# A nanobody against the helix, strand and loops of a NifU domain

A phenylalanine projecting from a helix near the N-terminus marked this site on the NIF system FeS cluster assembly NifU N-terminal domain-containing protein from Elstera. Nearby lay an acidic strand and several loops. Every structure and outcome described here was computed, with designs judged at their predicted interface, and none was measured.

Target sequence: MLPYTAEIFQLSTEIPHLGHLPPPALTVTAVSPVCGSRITLSVRLAAGRVERFAWEVEACALGQASAALIGKRVVGWGATEINETAQVLETLLKSADPLPDAYDWLAPLIPARAVPQRHGSVLLPLRVFQKAF

Starting nanobody: QVQLVESGGGLVQAGGSLRLSCAASGSNIRIRSMGWYRQAPGKERELVAAIFFFGGDTYYADSVKGRFTISRDNAKNTVYLQMNSLKPEDTAVYYCAAFIRGSDSPYWGQGTQVTVSS

Computed backbone of the complex, before any changes:
Amino acid sequence: MLPYTAEIFQLSTEIPHLGHLPPPALTVTAVSPVCGSRITLSVRLAAGRVERFAWEVEACALGQASAALIGKRVVGWGATEINETAQVLETLLKSADPLPDAYDWLAPLIPARAVPQRHGSVLLPLRVFQKAF
Amino acid sequence: QVQLVESGGGLVQAGGSLRLSCAASGSNIRIRSMGWYRQAPGKERELVAAIFFFGGDTYYADSVKGRFTISRDNAKNTVYLQMNSLKPEDTAVYYCAAFIRGSDSPYWGQGTQVTVSS
Repeated sequence: MLPYTAEIFQLSTEIPHLGHLPPPALTVTAVSPVCGSRITLSVRLAAGRVERFAWEVEACALGQASAALIGKRVVGWGATEINETAQVLETLLKSADPLPDAYDWLAPLIPARAVPQRHGSVLLPLRVFQKAF
Repeated sequence: QVQLVESGGGLVQAGGSLRLSCAASGSNIRIRSMGWYRQAPGKERELVAAIFFFGGDTYYADSVKGRFTISRDNAKNTVYLQMNSLKPEDTAVYYCAAFIRGSDSPYWGQGTQVTVSS
């Protein structure tokens, strides 16, 4: 078992927008094939951007912390912002490269570098939004 | 609704042990994690230990590492806190919390008193 920081646990208690939206919201599900984490997203898009959403989150501690960080920020994003953030997070997970200043809010996820088997769970909040576009 | 029932608190001498239990019940329970918190008089409630239902990861506050163990019954929505080598500073009301996959609001138990005498 990887001992997690207090910050990771605190984030896991702060996942916003838990629940579901009724129709006509689009419902999508993403599953990480390696660890089996699952997010079910209900989302309304307006002009190609996230207008409102709700979700159910089943993930390891790092995946829950990731959901908290993304969920606090994703309203107003379009596909470009979602894809760019996913690329930045992939780079953070796979390398020791410095995090761009605009993405310093991803820094709590740096410990995930030590657990490659959990990377799918960490990326899942962005993967599920990618499926909505 | 999820209902949490705590048990196992009491009075114990320093160096002793207690085991707390927290049983979660309710229809269609989808828990993502559970935690033990404690609050001593005049202090803020603090996280003591937590367990994530997916993956089984655990967290411990520095003040209890090596002395306390959180565990889960694989067949039930029940978590345990084994508290060994208890100290007077562990005296507090211990609360269980459950965090749900699809709800913003955690559920809290009513608390169980642990008193460690010197």

Numbering runs sequentially along each chain and follows no antibody scheme. At the start, binder residues Leu47, Ala50 and Phe52 gathered around that phenylalanine, the target's Phe9. Each trial mutated the reference, meaning the best binder so far, and was compared with it.

## The CDR loops across helix and strand

Trial 1 combined Thr58Phe in CDR2 with Arg101Tyr in CDR3. Thr58 had grazed target Tyr4, while Arg101 lay along the target strand, making a backbone hydrogen bond with Val57 and a salt bridge with Glu58. Following these mutations, the complex showed impaired predicted binding. Phe58 reached the target's N-terminus, but Tyr101 kept neither polar interaction. Losing the backbone pairing may have outweighed the added contact.

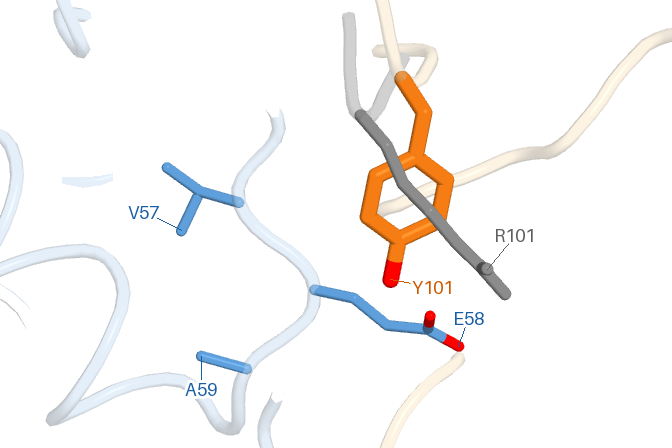
Arg101Tyr beside target Val57, Glu58 and Ala59, with the old side chain gray, the new one orange and target residues blue. Each close-up shows one of several predicted models, with close polar atoms joined by dashes; the text counts only contacts that most of the models share.

Trial 2 paired Arg32Lys in CDR1 with Gly102Ala in CDR3. Arg32 had hydrogen-bonded to target Gln64 and the Ser12 backbone, and Gly102 to the backbone of target Gly19. Carrying both, the nanobody was predicted to be a far weaker binder than the reference. It could not be placed reliably, so any explanation was tentative, but lysine keeps arginine's charge without its broad array of hydrogen-bond donors.

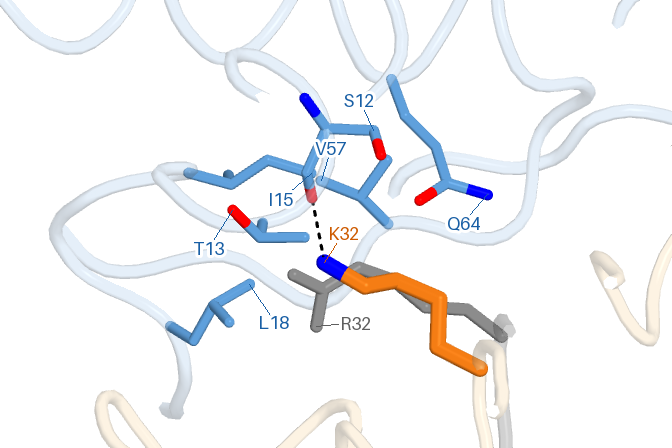
Arg32Lys near target Ser12, Ile15 and Gln64.

Trial 3 made Phe52Leu and Asp57Glu in CDR2. Phe52 had nestled among target Phe9, Ser12, Ala61 and Gln64, while Asp57 held target Tyr4 by a hydrogen bond and Arg118 by a salt bridge. Predicted engagement of the target waned sharply. Leu52 no longer reached Ser12 or Gln64, and Glu57 traded those bonds for one to the target's Ala61 backbone. An underfilled space at 52 was a plausible cause, though both mutations could have contributed.

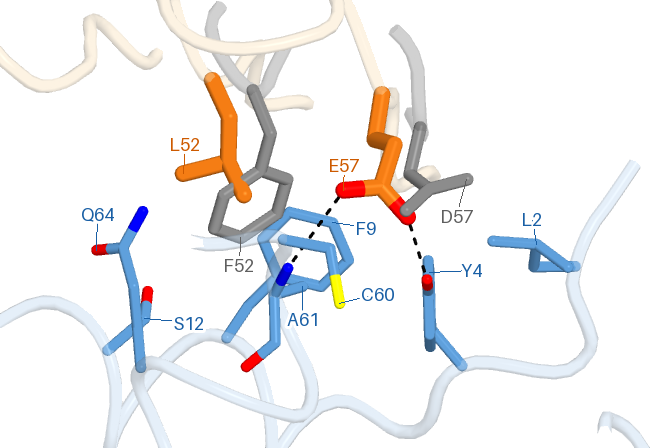
Phe52Leu and Asp57Glu among target Tyr4, Phe9, Ser12, Ala61 and Gln64.

Trial 4 introduced Gly102Ile and Asp104Glu in CDR3, where Gly102 had bonded to target Gly19 and Asp104 rested against target Leu18. Applied to this binder, the pair was predicted to be beneficial, and it became the reference. Ile102 exchanged the backbone bond for contact with target Glu56. Glu104 met target Pro16 and hydrogen-bonded to the His17 backbone, probably because its extra methylene let the carboxylate reach that loop.

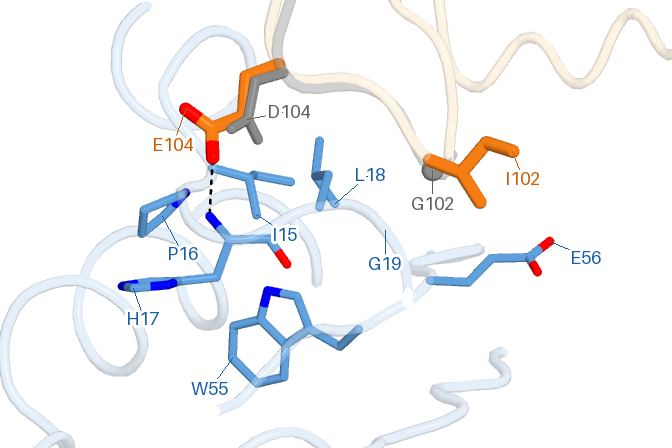
Gly102Ile and Asp104Glu beside target Pro16, His17, Leu18, Gly19 and Glu56.

## CDR2 at the target's N-terminus, and CDR1

Trial 5 tested Asp57Leu with Thr58Glu. Asp57 had linked target Tyr4 and Arg118, whereas Thr58 only brushed Tyr4. The pair seemed to diminish predicted affinity. Leu57 touched only target Ala61, and Glu58 found no lasting partner. Leucine can form neither of aspartate's side-chain bonds, which likely mattered beside a positively charged arginine.

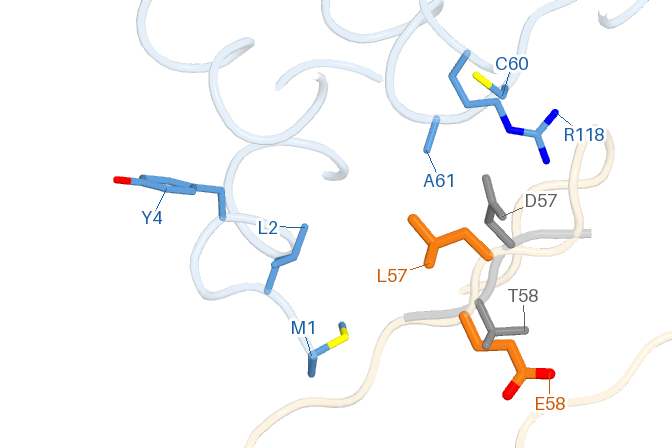
Asp57Leu and Thr58Glu near target Tyr4, Ala61 and Arg118.

Trial 6 made Ser33Ala alone, at a CDR1 residue that just reached target Gln64. The variant showed poorer predicted binding. Ala33 had no consistent contact, but so small a loss hardly explained the result. The hydroxyl may have helped shape the binder itself.

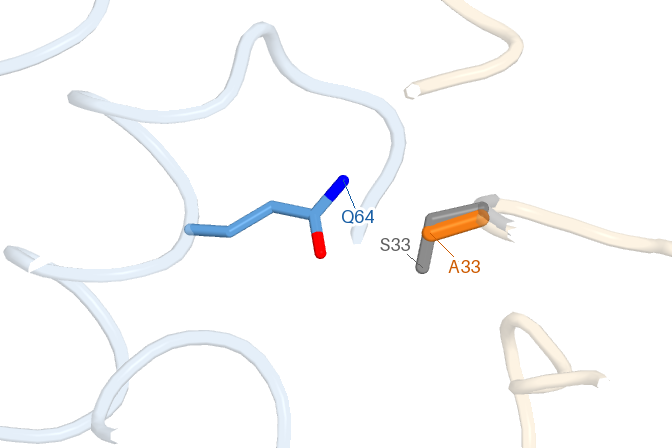
Ser33Ala beside target Gln64.

Trial 7 made Arg30Gly in CDR1. Arg30 had initially formed a salt bridge with target Glu56, but in this reference only skimmed it. Following the mutation, the complex showed essentially unchanged predicted binding, and Arg30 was retained. Gly30 left the interface while binder Arg101 took up a salt bridge to Glu56, perhaps compensating.

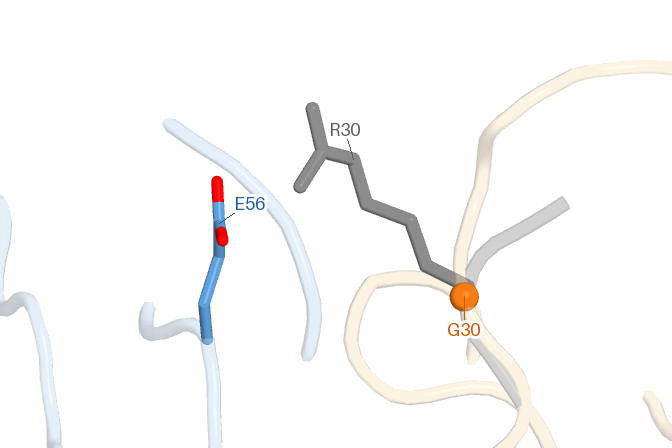
Arg30Gly beside target Glu56.

## CDR3 and position 32 along the helix and adjoining loop

Trial 8 combined Phe99Leu and Glu104Tyr in CDR3. Phe99 had covered target Thr13, and Glu104 had engaged target Pro16 and His17. Carrying these mutations, the nanobody was expected to be a much weaker binder than the reference. Leu99 still touched Thr13, Tyr104 moved to target Leu18, and binder Arg32 lost its packing against target Ile15 and Gln64. The reshaped CDR3 may have unsettled that neighboring arginine.

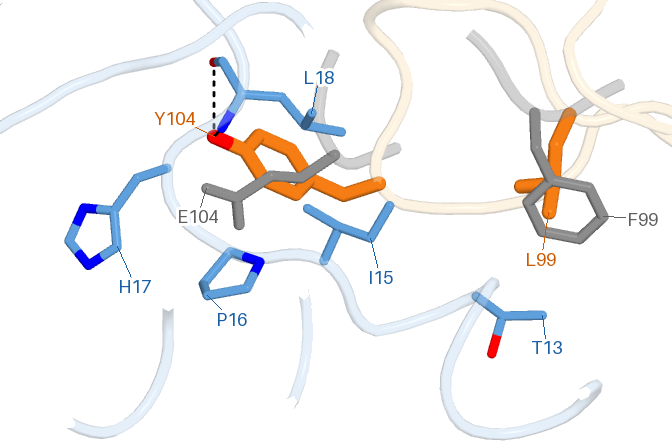
Phe99Leu and Glu104Tyr along target Thr13, Pro16, His17 and Leu18.

Trial 9 introduced Arg32Tyr and Ile102Tyr. Arg32 had bridged target Ser12 and Gln64, and Ile102 leaned on target Glu56. Modelled engagement of the target waned severely. The binder shifted, leaving Tyr32 without a stable partner and Tyr102 just brushing target Leu18, while binder Arg101 lost its hold on target Glu58. A rigid phenol probably could not reproduce arginine's hydrogen bonds.

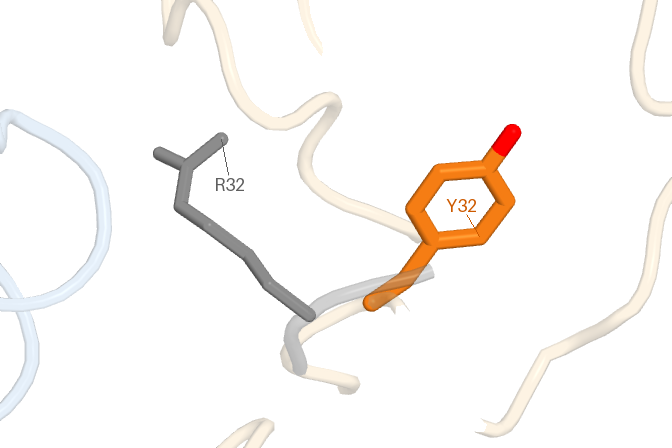
Arg32Tyr, with the old binder laid onto the new pose and no target residue close enough to draw.

Trial 10 altered the same positions with Arg32Ile and Ile102Gly, replacing the residues that met target Ser12 and Gln64, and Glu56, respectively. Applied to this binder, the pair was predicted to be highly detrimental. No trustworthy placement emerged. Because the starting design had bound in the model with Gly102, suspicion fell on the short, nonpolar Ile32.

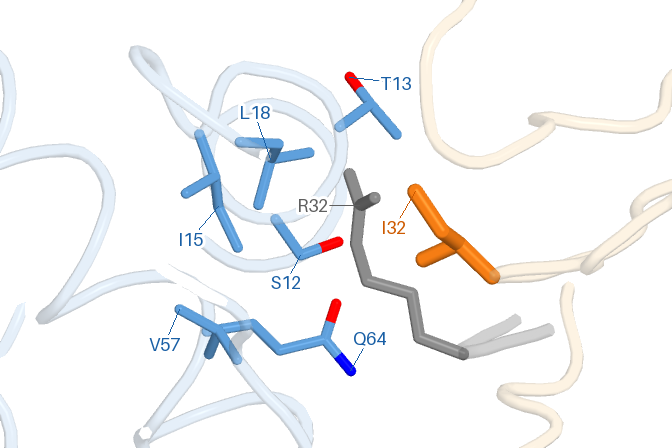
Arg32Ile near target Ser12, Ile15 and Gln64.

Trial 11 paired Arg32Tyr with Glu104Asp, changing the link to target Ser12 and Gln64 and the one to the target's His17 backbone. Together they seemed to diminish predicted affinity greatly. The binder moved again, and neither new residue held a contact. Asp104 had been compatible with the original pose, so losing Arg32 was the likelier cause.

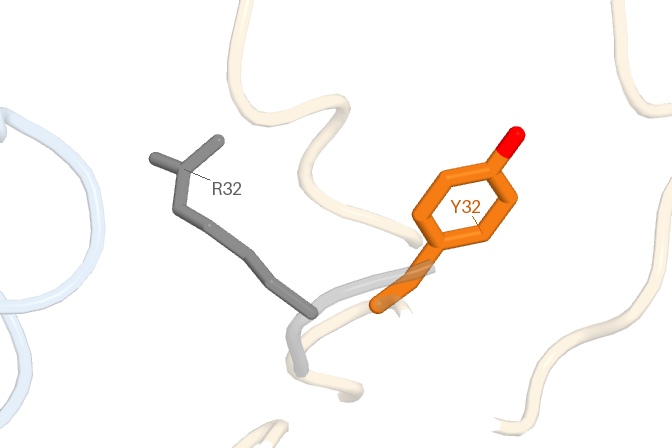
Arg32Tyr, with the old binder superimposed on the new pose and no target residue near enough to show.

## The binder's aromatic side chains

Trial 12 made Phe52Leu with Phe99Tyr. Phe52 had filled the space between target Phe9, Ser12, Ala61 and Gln64, and Phe99 lay over target Thr13. The variant showed far poorer predicted binding. Tyr99 kept its contact, but Leu52 again fell short of Ser12. Seeing this with different partner mutations suggested that position 52 needed a ring's reach.

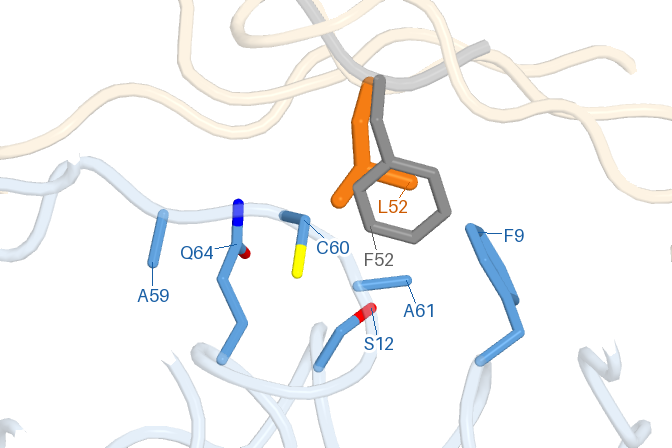
Phe52Leu among target Phe9, Ser12, Ala61 and Gln64.

Trial 13 combined Phe52Tyr and Phe54Val in CDR2. Phe52 sat in that same space, and Phe54 lay across target Glu58, Ala59 and Cys60. Following these mutations, the complex showed improved predicted binding and became the reference. Tyr52 gave up contact with target Phe9 but hydrogen-bonded to Ser12, while the smaller Val54 kept its predecessor's partners. The hydroxyl offered a plausible explanation, although neither mutation was tested alone.

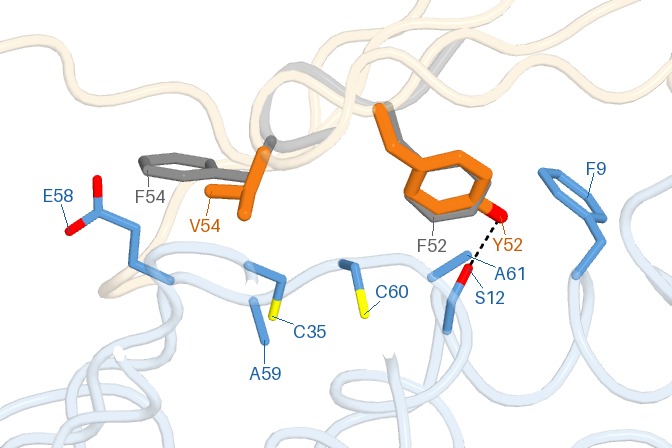
Phe52Tyr and Phe54Val near target Phe9, Ser12, Glu58, Ala59 and Cys60.

## CDR3 against the acidic strand

Trial 14 introduced Arg101Tyr and Ile102Tyr. Arg101 now formed salt bridges with target Glu56 and Glu58 alongside its backbone bond to Val57, and Ile102 touched Glu56. Carrying both tyrosines, the nanobody was predicted to be a weaker binder than the reference. Tyr102 still met Glu56, but Tyr101 retained only packing against Glu58, and binder Tyr52 lost its bond to target Ser12. As in trial 1, the bulky ring may have disrupted backbone pairing.

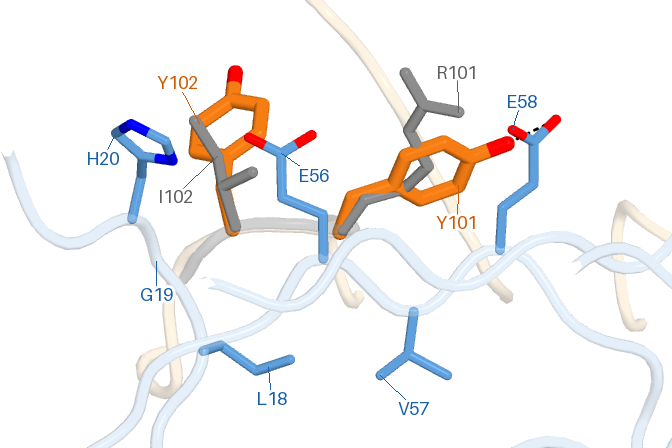
Arg101Tyr and Ile102Tyr beside target Glu56, Val57 and Glu58.

Trial 15 made Arg101Val alone, replacing the residue that bonded to both target glutamates and the Val57 backbone. Predicted engagement of the target intensified, and this variant became the reference. Val101 gave up the salt bridges yet preserved the backbone bond and the packing along the strand. Exposed salt bridges often contribute little, and a β-branched residue favors an extended backbone, so valine may have steadied the pairing.

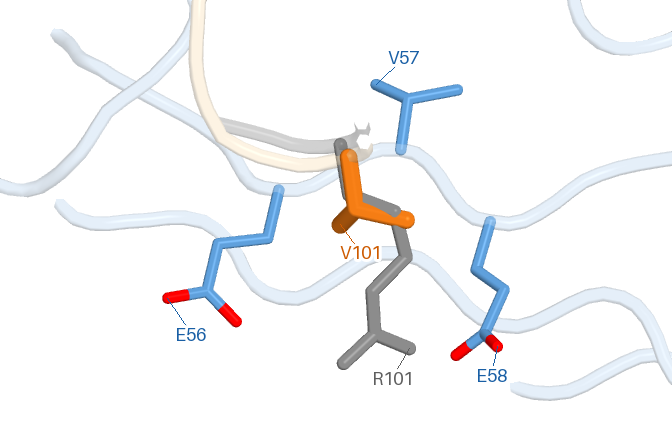
Arg101Val against target Glu56, Val57 and Glu58.

## Around target Phe9, Gly19 and Arg118

Trial 16 tested Tyr59Ile in CDR2, where Tyr59 rested against target Ala6 and Phe9. Applied to this binder, the mutation was predicted to be neutral, and Tyr59 stayed. Ile59 lost Ala6 but kept Phe9, suggesting that hydrophobic cover for that ring was enough.

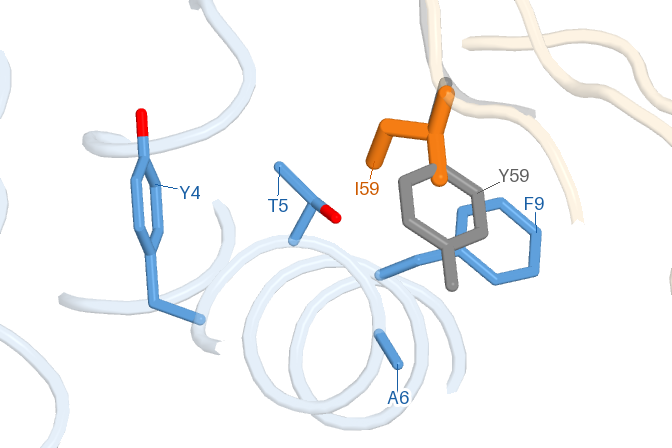
Tyr59Ile near target Ala6 and Phe9.

Trial 17 made Ile102Gly, removing a side chain that touched target Gly19 and Glu56. It seemed to leave predicted affinity intact, and the reference kept Ile102. Gly102 recovered its backbone bond to Gly19, apparently a fair exchange. This hinted that Glu104 had supplied the gain in trial 4, although the surrounding sequence had since changed.

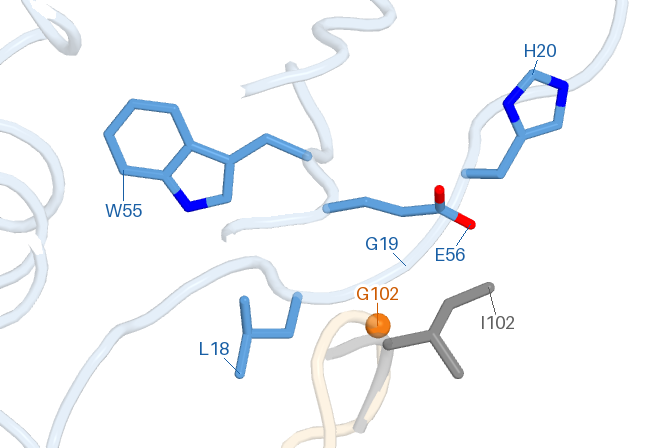
Ile102Gly beside target Gly19 and Glu56.

Trial 18 combined Gly55Asp and Asp57Glu in CDR2. Gly55 had lightly touched target Cys35 and Arg118, while Asp57 bonded to target Tyr4 and Arg118. The variant showed about the same predicted binding and was not carried forward. Glu57 lost both bonds, but Asp55 took over the salt bridge, so a carboxylate from either position may have sufficed.

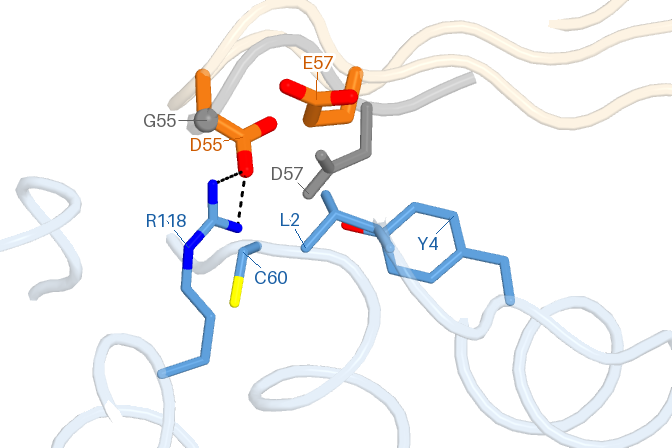
Gly55Asp and Asp57Glu near target Leu2, Tyr4 and Arg118.

## The whole interface

The best design came from trial 15 and carried Phe52Tyr, Phe54Val, Arg101Val, Gly102Ile and Asp104Glu. Its interface was modelled with confidence, and its predicted binding was far better than the starting design's.

Final nanobody: QVQLVESGGGLVQAGGSLRLSCAASGSNIRIRSMGWYRQAPGKERELVAAIYFVGGDTYYADSVKGRFTISRDNAKNTVYLQMNSLKPEDTAVYYCAAFIVISESPYWGQGTQVTVSS

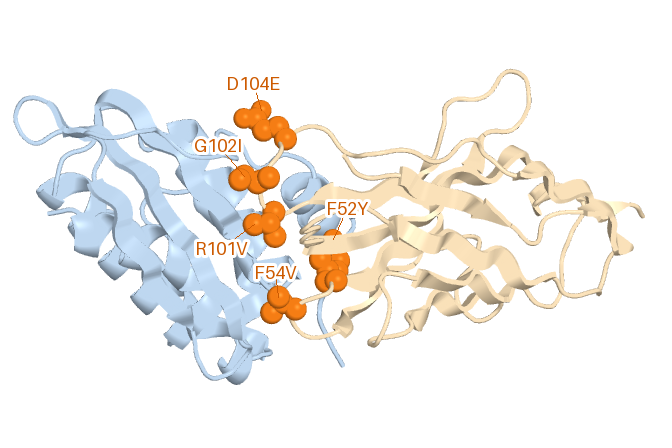
The final complex, with the target pale blue, the binder pale orange and side chains that differ from the start as orange spheres.

The predictions favored Arg32 bridging target Ser12 and Gln64, and an aromatic residue at binder position 52, best seen as tyrosine bonding to Ser12. Target Phe9 suited hydrophobic cover from binder positions 47, 50 and 59. The acidic strand preferred compact Val101, with its backbone bond, over a complementary charge. The best design also had Phe99 over target Thr13, Glu104 reaching the backbone of target His17 and Leu18, and a CDR2 carboxylate facing target Arg118.

Binder positions 30, 59 and 102 tolerated the single mutations tried, whereas Ser33 was better kept. The predictions argued against replacing Arg32, shrinking position 52 to leucine, placing tyrosine at 101 or leaving target Arg118 without an acidic partner, though each of those warnings rested on paired mutations.